Substitutions in an antibody Fv against a phage integrase central domain

The target is a phage integrase central domain-containing protein from Orbaceae.

Target sequence: MSTFKKVATDWFKVKSSKGLIEITLKGIWNSLELHIFPYIGNSSIFKIKAKDFTKVMEPLRANGKLETIKRLCQRINEIMFML

Starting Fv, with heavy (HC) and light (LC) chains each numbered sequentially: VH: QVQLQQSDAELVKPGASVKISCKASGYPIQYYQLHWAKQKPEQGLEWIGYIFLAKGDIKYNEKFKGKATLTADKSSSTAYMQLNSLTSEDSAVYFCKRSPYGHWGQGTTLTVSS VL: DIQMTQSPASLSVSVGETVTITCRASENIDIFLAWYQQKQGKSPQLLVYAANLLEDGVPSRFSGSGSGTQYSLKINSLQSEDFGSYYCQHSENYPYTFGGGTRLEIK

Here is the predicted structure of the unmutated complex.
Amino acid sequence: MSTFKKVATDWFKVKSSKGLIEITLKGIWNSLELHIFPYIGNSSIFKIKAKDFTKVMEPLRANGKLETIKRLCQRINEIMFML
Amino acid sequence: QVQLQQSDAELVKPGASVKISCKASGYPIQYYQLHWAKQKPEQGLEWIGYIFLAKGDIKYNEKFKGKATLTADKSSSTAYMQLNSLTSEDSAVYFCKRSPYGHWGQGTTLTVSS
Amino acid sequence: DIQMTQSPASLSVSVGETVTITCRASENIDIFLAWYQQKQGKSPQLLVYAANLLEDGVPSRFSGSGSGTQYSLKINSLQSEDFGSYYCQHSENYPYTFGGGTRLEIK
């Protein structure tokens, strides 16, 4: 079964092939591993619901990290559209 | 600055239990997985499991089910690992670590001797 | 469970030499591999994550490579401070097993 982590990894490999600099690639991957994978990385991509992403963002919202939330939402949307 | 401070070395008798602590500073412990590992001098590192308060999630390596119990207290920013029914095979250094990478406690040496 | 087979178990090399340490996974672990260095009596320190991303502050003489089931840590132009033990660990799925370790001794 396709987990969020597997789909995100495939997305990251495509992103990596577009000539982005290393610091940008590390920033993208670090945000997935720090904020997203602990919550939903091992979940089936087809079982993830909007409330699950809201849960992922709660720690960031509580800490006032609004720009981080914006970037993560953009990355999640890109990952989900790969399907 | 993320820091994980573990409790002092323990010398205990076989059959007893011990509770090792890992006090976190520099971040809110409830929002990150906290992992534990065992290291014996000649056997390398073994992953024990993790606790993740925000998700209400605890995962154990099958080898440590029944041996280890993981808990955490958000208000004191401290995670705990209890080891039960100790034998000489439990003598090791135990580490806590914050997910995803790079933030390890200093280790707690456990010696089980008769 | 995914088994990590790390080699060599130990080696003795001179300053200035190039060293390669390998890990083989029993199943595909994609890019979910990390390398750690551990000095005697200390905690492990992260060197590489996601198979080939270098942790901040780690000298560029360290590099990771590999995918699927074969992974390598390479140390170019070995320095005296590089002695110690090295471990790989996968994070594909639980349990997150470690390789058996490599003890690096400087001649």

All the structures and effects described here are computed from a model of the complex, and none is measured.

Trial 1 is HC P100→I in CDR-H3, where the proline rests against target E33. (Binder residues always carry HC or LC; the others belong to the target.) The variant ranks about level with the starting design. The isoleucine only grazes E33, while HC K55 picks up a hydrogen bond to the P38 backbone. A branched side chain seems tolerated here without adding anything, so the starting design remains the current lead.

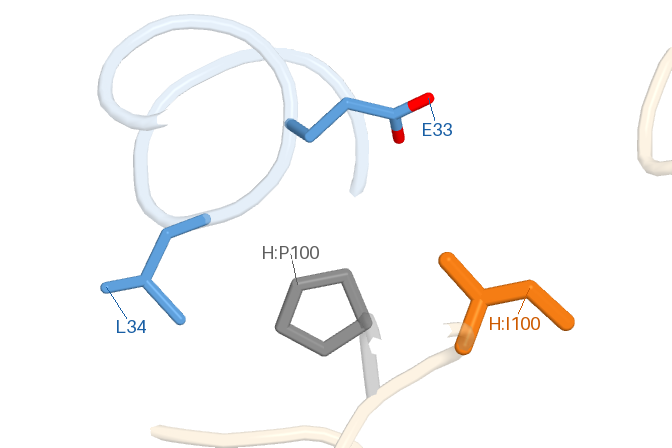
HC P100→I near target E33 and L34, with the old side chain in gray, the new one in orange and target residues in blue. Each close-up shows one of several predicted models, with close polar atoms joined by dashes; the text goes by what most predictions agree on, which may be fewer bonds.

Trial 2 makes HC S99→D, changing a CDR-H3 serine that just brushes L34. Predicted affinity drops sharply. The model cannot place this variant with confidence, so there are no new contacts to interpret. One possibility is that a carboxylate is costly beside hydrophobic L34 and acidic E33.

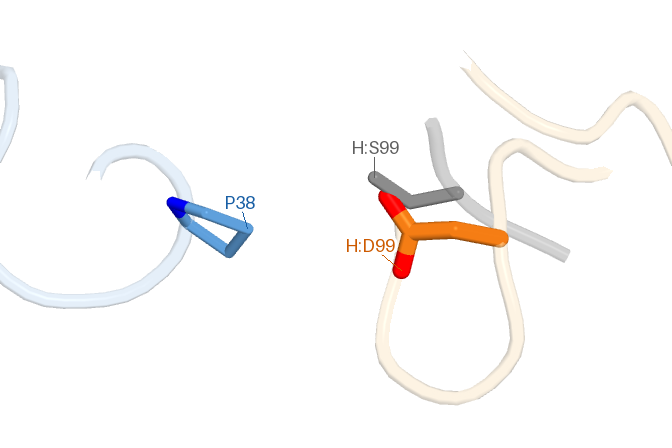
HC S99→D, shown with target P38.

Trial 3 combines LC F32→I/E92→T. The CDR-L1 phenylalanine packs against K5, T9, W29 and F37, and the CDR-L3 glutamate hydrogen bonds to K5 through its backbone. This pair ranks higher and becomes the current lead. LC I32 keeps K5, T9 and W29 but lets go of F37, and LC T92 keeps the backbone bond. Nearby, LC I31 trades W29 for K13, LC D30 meets T9, and LC L54 adds a backbone hydrogen bond to E22. The smaller side chain at LC 32 may let the loop settle better against the target helix, but the trial cannot divide the credit between the substitutions.

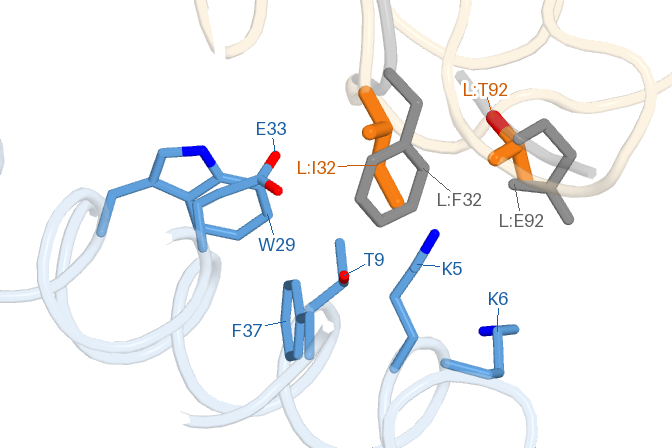
LC F32→I/E92→T with target K5, K6, T9, W29, E33 and F37.

Trial 4 tries LC I31→T/A50→L. The isoleucine lies against T9, F12 and K13, and the CDR-L2 alanine sits on W29. The result ranks far below the current lead. LC L50 reaches F12 as well as W29, and CDR-L2 gains polar contacts with K13 and K26. However, LC T31 hardly meets T9 and K13, and LC D30 loses its contact with T9 and its salt bridge to K13. CDR-L1 appears to loosen, whether from lost hydrophobic surface at LC 31, added bulk at LC 50, or both.

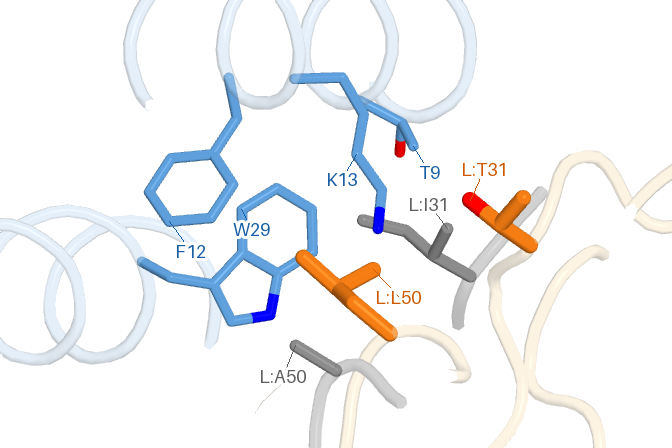
LC I31→T/A50→L with target T9, F12, K13 and W29.

Trial 5 is HC Y31→W, at a CDR-H1 tyrosine that packs against P59. Predicted affinity is essentially unchanged. The indole covers A62 along with P59, while the backbone bond from LC T92 to K5 disappears. There seems to be room for a larger ring but no net benefit, and the tyrosine stays.

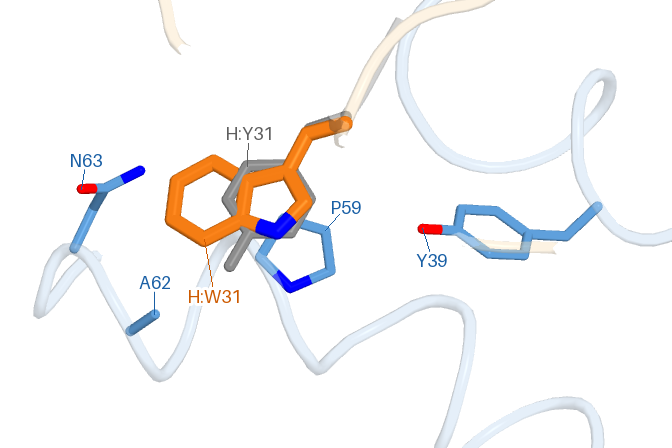
HC Y31→W with target Y39, P59, A62 and N63.

In trial 6, LC A50→P replaces the alanine resting on W29. Predicted affinity decreases. Proline still touches W29, but LC Y49 leaves N30 and hydrogen bonds to W29 and E33, while HC Y101 loses its own bond to E33. The rigid ring probably disturbs the start of CDR-L2 and, through it, the neighboring polar contacts. Neither variant with a larger residue at LC 50 has matched the current lead.

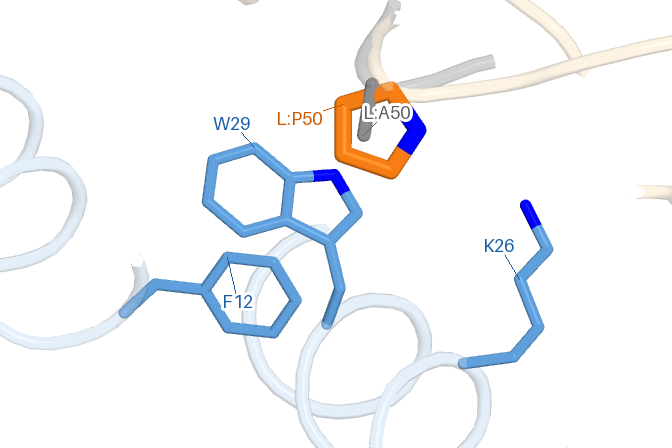
LC A50→P with target F12, K26 and W29.

Trial 7 pairs HC G102→D with LC I32→F. The CDR-H3 glycine has no consistent contact with the target, and the isoleucine touches K5, T9 and W29. The variant ranks lower. HC D102 makes no lasting contact either. The restored phenylalanine regains F37, LC I31 moves from K13 back to W29, and the contacts of LC D30 with T9 and LC Y94 with N42 are lost. This undoes much of the CDR-L1 shift from trial 3, which fits a preference for isoleucine, although replacing the glycine could carry its own cost.

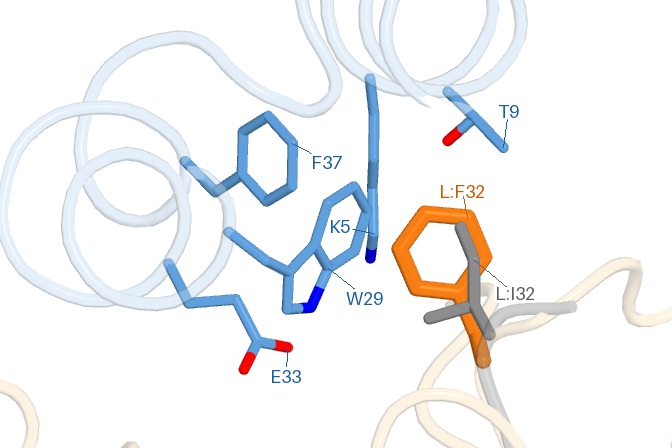
LC I32→F with target K5, T9, W29, E33 and F37.

Trial 8 tests HC F52→L in CDR-H2, where the ring packs against P38 and Y39. The ranking barely moves, and the current lead is kept. Leucine covers the same two residues. The HC Y31 backbone gains a hydrogen bond to Y39 and HC K55 gains one to the P38 backbone, while LC Y94 loses its bond to N42. This patch apparently accepts a nonpolar partner that is not aromatic.

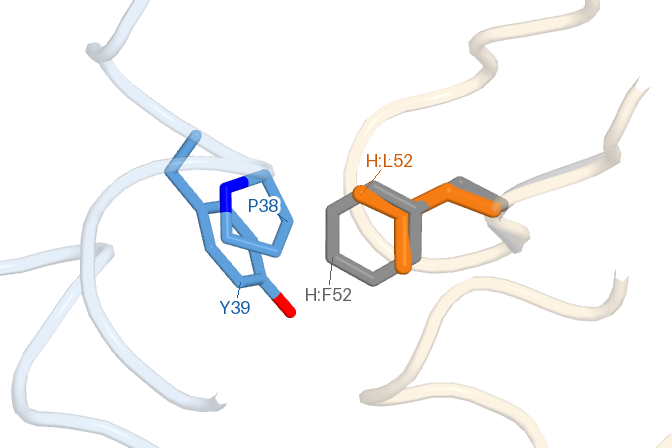
HC F52→L with target P38 and Y39.

Trial 9 is LC L54→E, at a CDR-L2 leucine whose backbone hydrogen bonds to E22 and K26. Predicted affinity is lower with the glutamate. Both backbone bonds survive, so the contacts do not explain the loss. Repulsion from nearby E22 is a plausible cause.

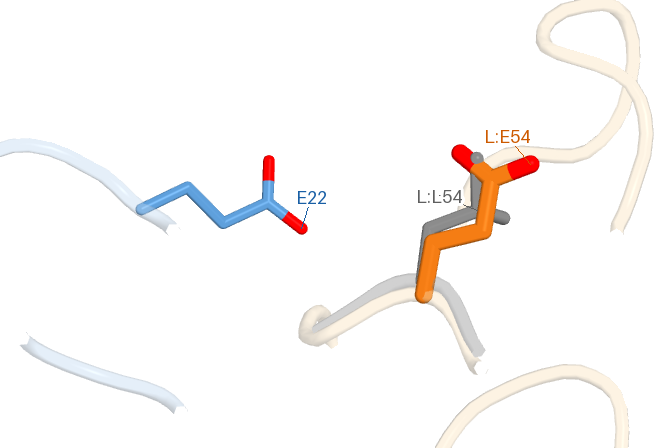
LC L54→E with target E22.

Trial 10 makes LC Y49→F in the framework just before CDR-L2. The tyrosine packs against K26, W29 and N30 and hydrogen bonds to N30. Predicted affinity increases, making this the current lead. Phenylalanine keeps all three packing contacts without the hydrogen bond, and LC L53 comes off W29. The ring seems to be what matters, and the hydroxyl may have cost more to bury than its bond repaid.

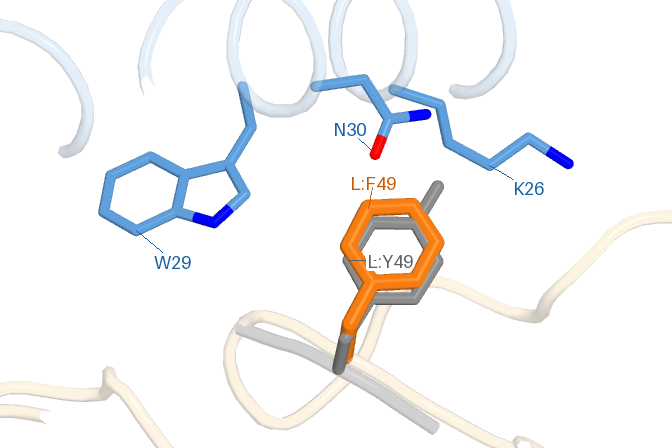
LC Y49→F with target K26, W29 and N30.

Trial 11 introduces HC K55→F. This CDR-H2 lysine lies along Y39 and donates a hydrogen bond to its backbone. The design ranks below the current lead. Phenylalanine packs against Y39 and the target's own K55, but cannot make that bond. The added nonpolar contact apparently does not make up for the lost amine.

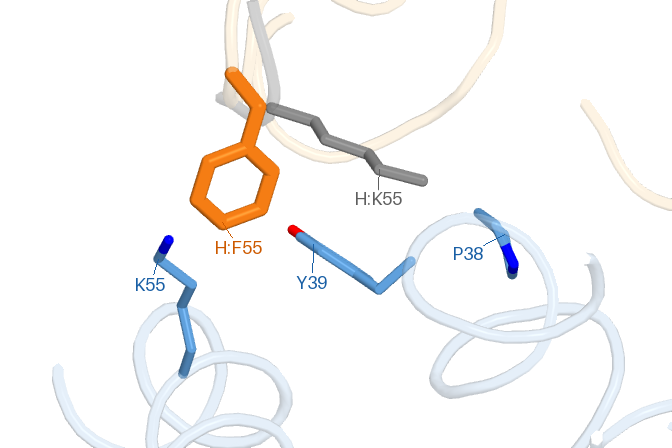
HC K55→F with target P38, Y39 and K55.

Trial 12, HC F52→Y, adds a hydroxyl to the ring that meets P38 and Y39. Predicted affinity is much lower. The tyrosine still packs against both, and HC Y31 now touches E58, but LC I31 loses T9 and LC T92 loses its bond to K5. These changes do not clearly account for so large a drop. Since both phenylalanine and leucine are accepted, the hydroxyl may lack room or a partner and so shift the whole Fv.

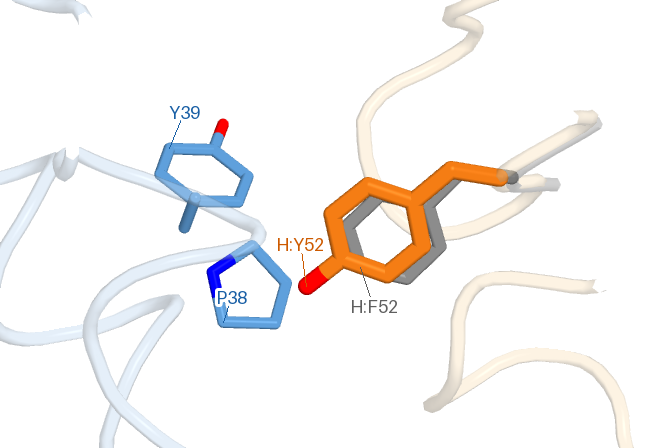
HC F52→Y with target P38 and Y39.

Trial 13 is LC S91→R, at a CDR-L3 serine that hydrogen bonds to K5 through its backbone. It ranks higher and takes over as the current lead. The arginine preserves that bond and adds a salt bridge to E33, while HC Y101 gains packing against W29 and LC L53 against F12. A long, positively charged side chain can reach a carboxylate that serine cannot, which is the likely source of the gain.

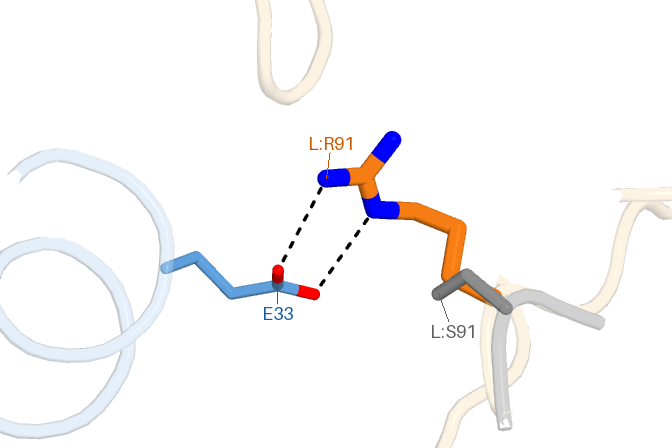
LC S91→R with target E33.

Trial 14 tries LC L54→Y at the leucine whose backbone bonds to E22 and K26. Predicted affinity holds about steady, and the leucine is retained. Both bonds persist, though LC I31 slips off T9 and LC L53 off E22. Because the position works through its backbone, a large neutral side chain seems acceptable where the acidic one was not.

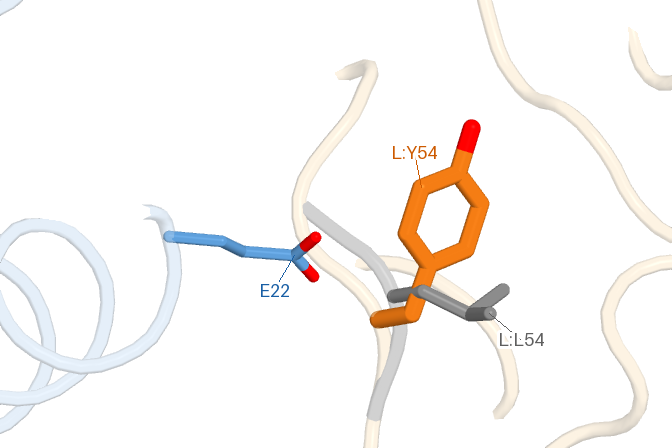
LC L54→Y with target E22.

Trial 15 makes HC R98→L at the base of CDR-H3, where the arginine only skims L34. The variant ranks lower. Leucine has no stable contact with the target, and HC Y101 shifts onto L34, giving up its hydrogen bonds to W29 and E33 and its packing against W29. The arginine probably helps shape the loop that positions HC Y101.

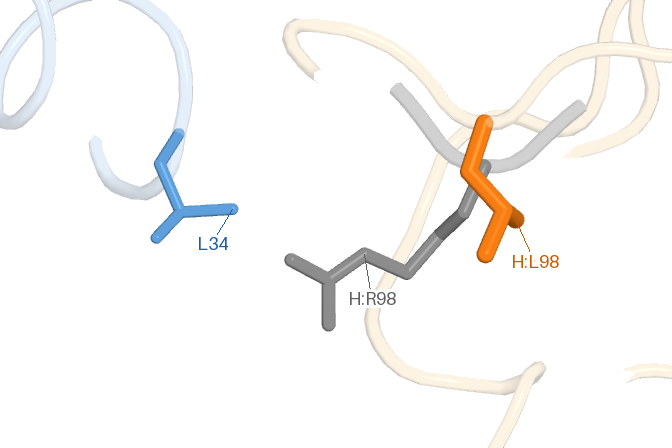
HC R98→L with target L34.

Trial 16 repeats HC F52→L, now with LC F49 and LC R91 in place and the old ring still against P38 and Y39. Again the ranking is about the same, so phenylalanine stays. Leucine keeps both contacts, the two extra hydrogen bonds from trial 8 return, and HC Y32 meets H35. Some packing is lost at E33, T9 and K5, so the gains and losses may simply cancel.

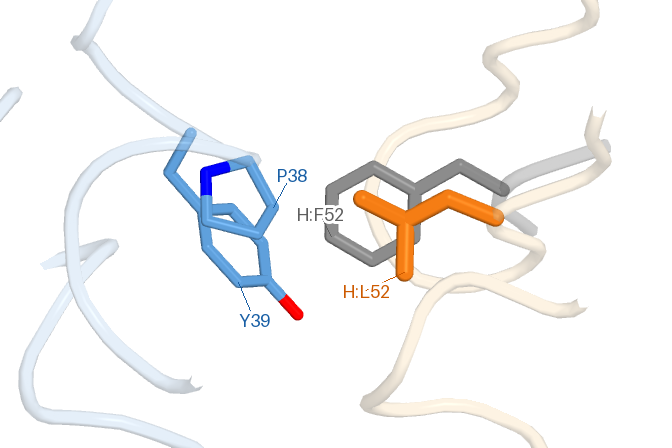
HC F52→L with target P38 and Y39.

Trial 17 combines HC P100→M with LC F49→Y. The proline now touches E33 and L34, and the phenylalanine touches K26, W29 and N30. Predicted affinity falls steeply. HC M100 packs against N30 and E33, while LC Y49 keeps K26 and W29 but has no contact with N30. HC Y101 loses its hold on W29, and LC L53 moves from F12 to W29. Trial 10 suggests that the returning hydroxyl contributes, and the long methionine may compete for space near N30, but their shares cannot be separated.

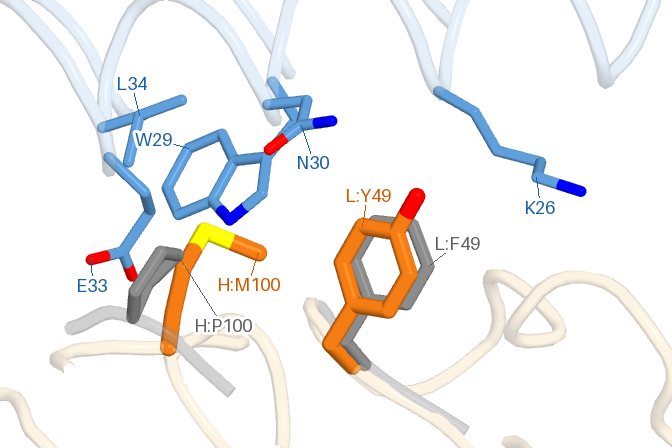
HC P100→M and LC F49→Y with target K26, W29, N30, E33 and L34.

The best design overall is the one from trial 13, carrying LC F32→I/Y49→F/S91→R/E92→T with an unchanged heavy chain. It ranks far higher than the starting design, and its interface is predicted with confidence.

Final sequence: VH: QVQLQQSDAELVKPGASVKISCKASGYPIQYYQLHWAKQKPEQGLEWIGYIFLAKGDIKYNEKFKGKATLTADKSSSTAYMQLNSLTSEDSAVYFCKRSPYGHWGQGTTLTVSS VL: DIQMTQSPASLSVSVGETVTITCRASENIDIILAWYQQKQGKSPQLLVFAANLLEDGVPSRFSGSGSGTQYSLKINSLQSEDFGSYYCQHRTNYPYTFGGGTRLEIK

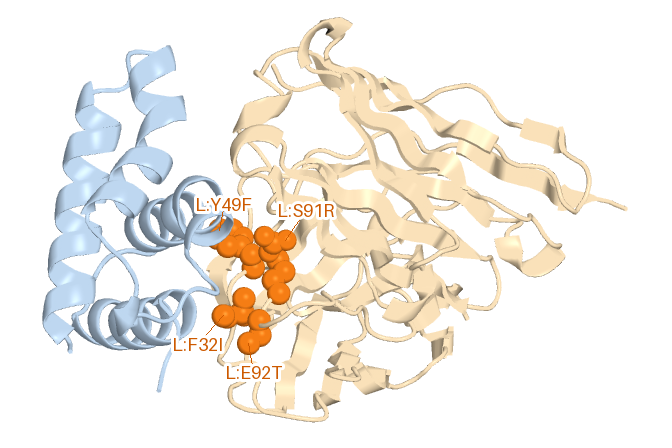
The final complex, with the target in pale blue, the binder in pale orange and the side chains that differ from the start as orange spheres.

Against this mostly helical site, the predictions favor close nonpolar packing around W29, using isoleucine at LC 32, phenylalanine at LC 49 and a small alanine at LC 50. Hydrophobic LC I31 and LC L53 extend that surface over T9, F12 and L25. E33 is best served by arginine at LC 91 together with a hydrogen bond from HC Y101, which also holds W29 and seems to depend on HC R98. The target's lysines supply further anchors: K13 pairs with LC D30, K26 with LC D56, and K5 hydrogen bonds to LC Y96 and the CDR-L3 backbone. At P38 and Y39, the models prefer phenylalanine or leucine at HC 52 and lysine at HC 55, while either tyrosine or tryptophan at HC 31 covers P59.

The predictions argue against a hydroxyl on the ring at HC 52 or LC 49, an acid at HC 99 or LC 54, proline at LC 50, phenylalanine at HC 55 and leucine at HC 98. The pairs LC I31→T/A50→L, HC G102→D/LC I32→F and HC P100→M/LC F49→Y are also disfavored, though the blame within each is uncertain. Extra bulk is generally not rewarded for its own sake, and the changes most worth pursuing are those predicted to preserve the fit around W29 while giving E33 a positively charged partner.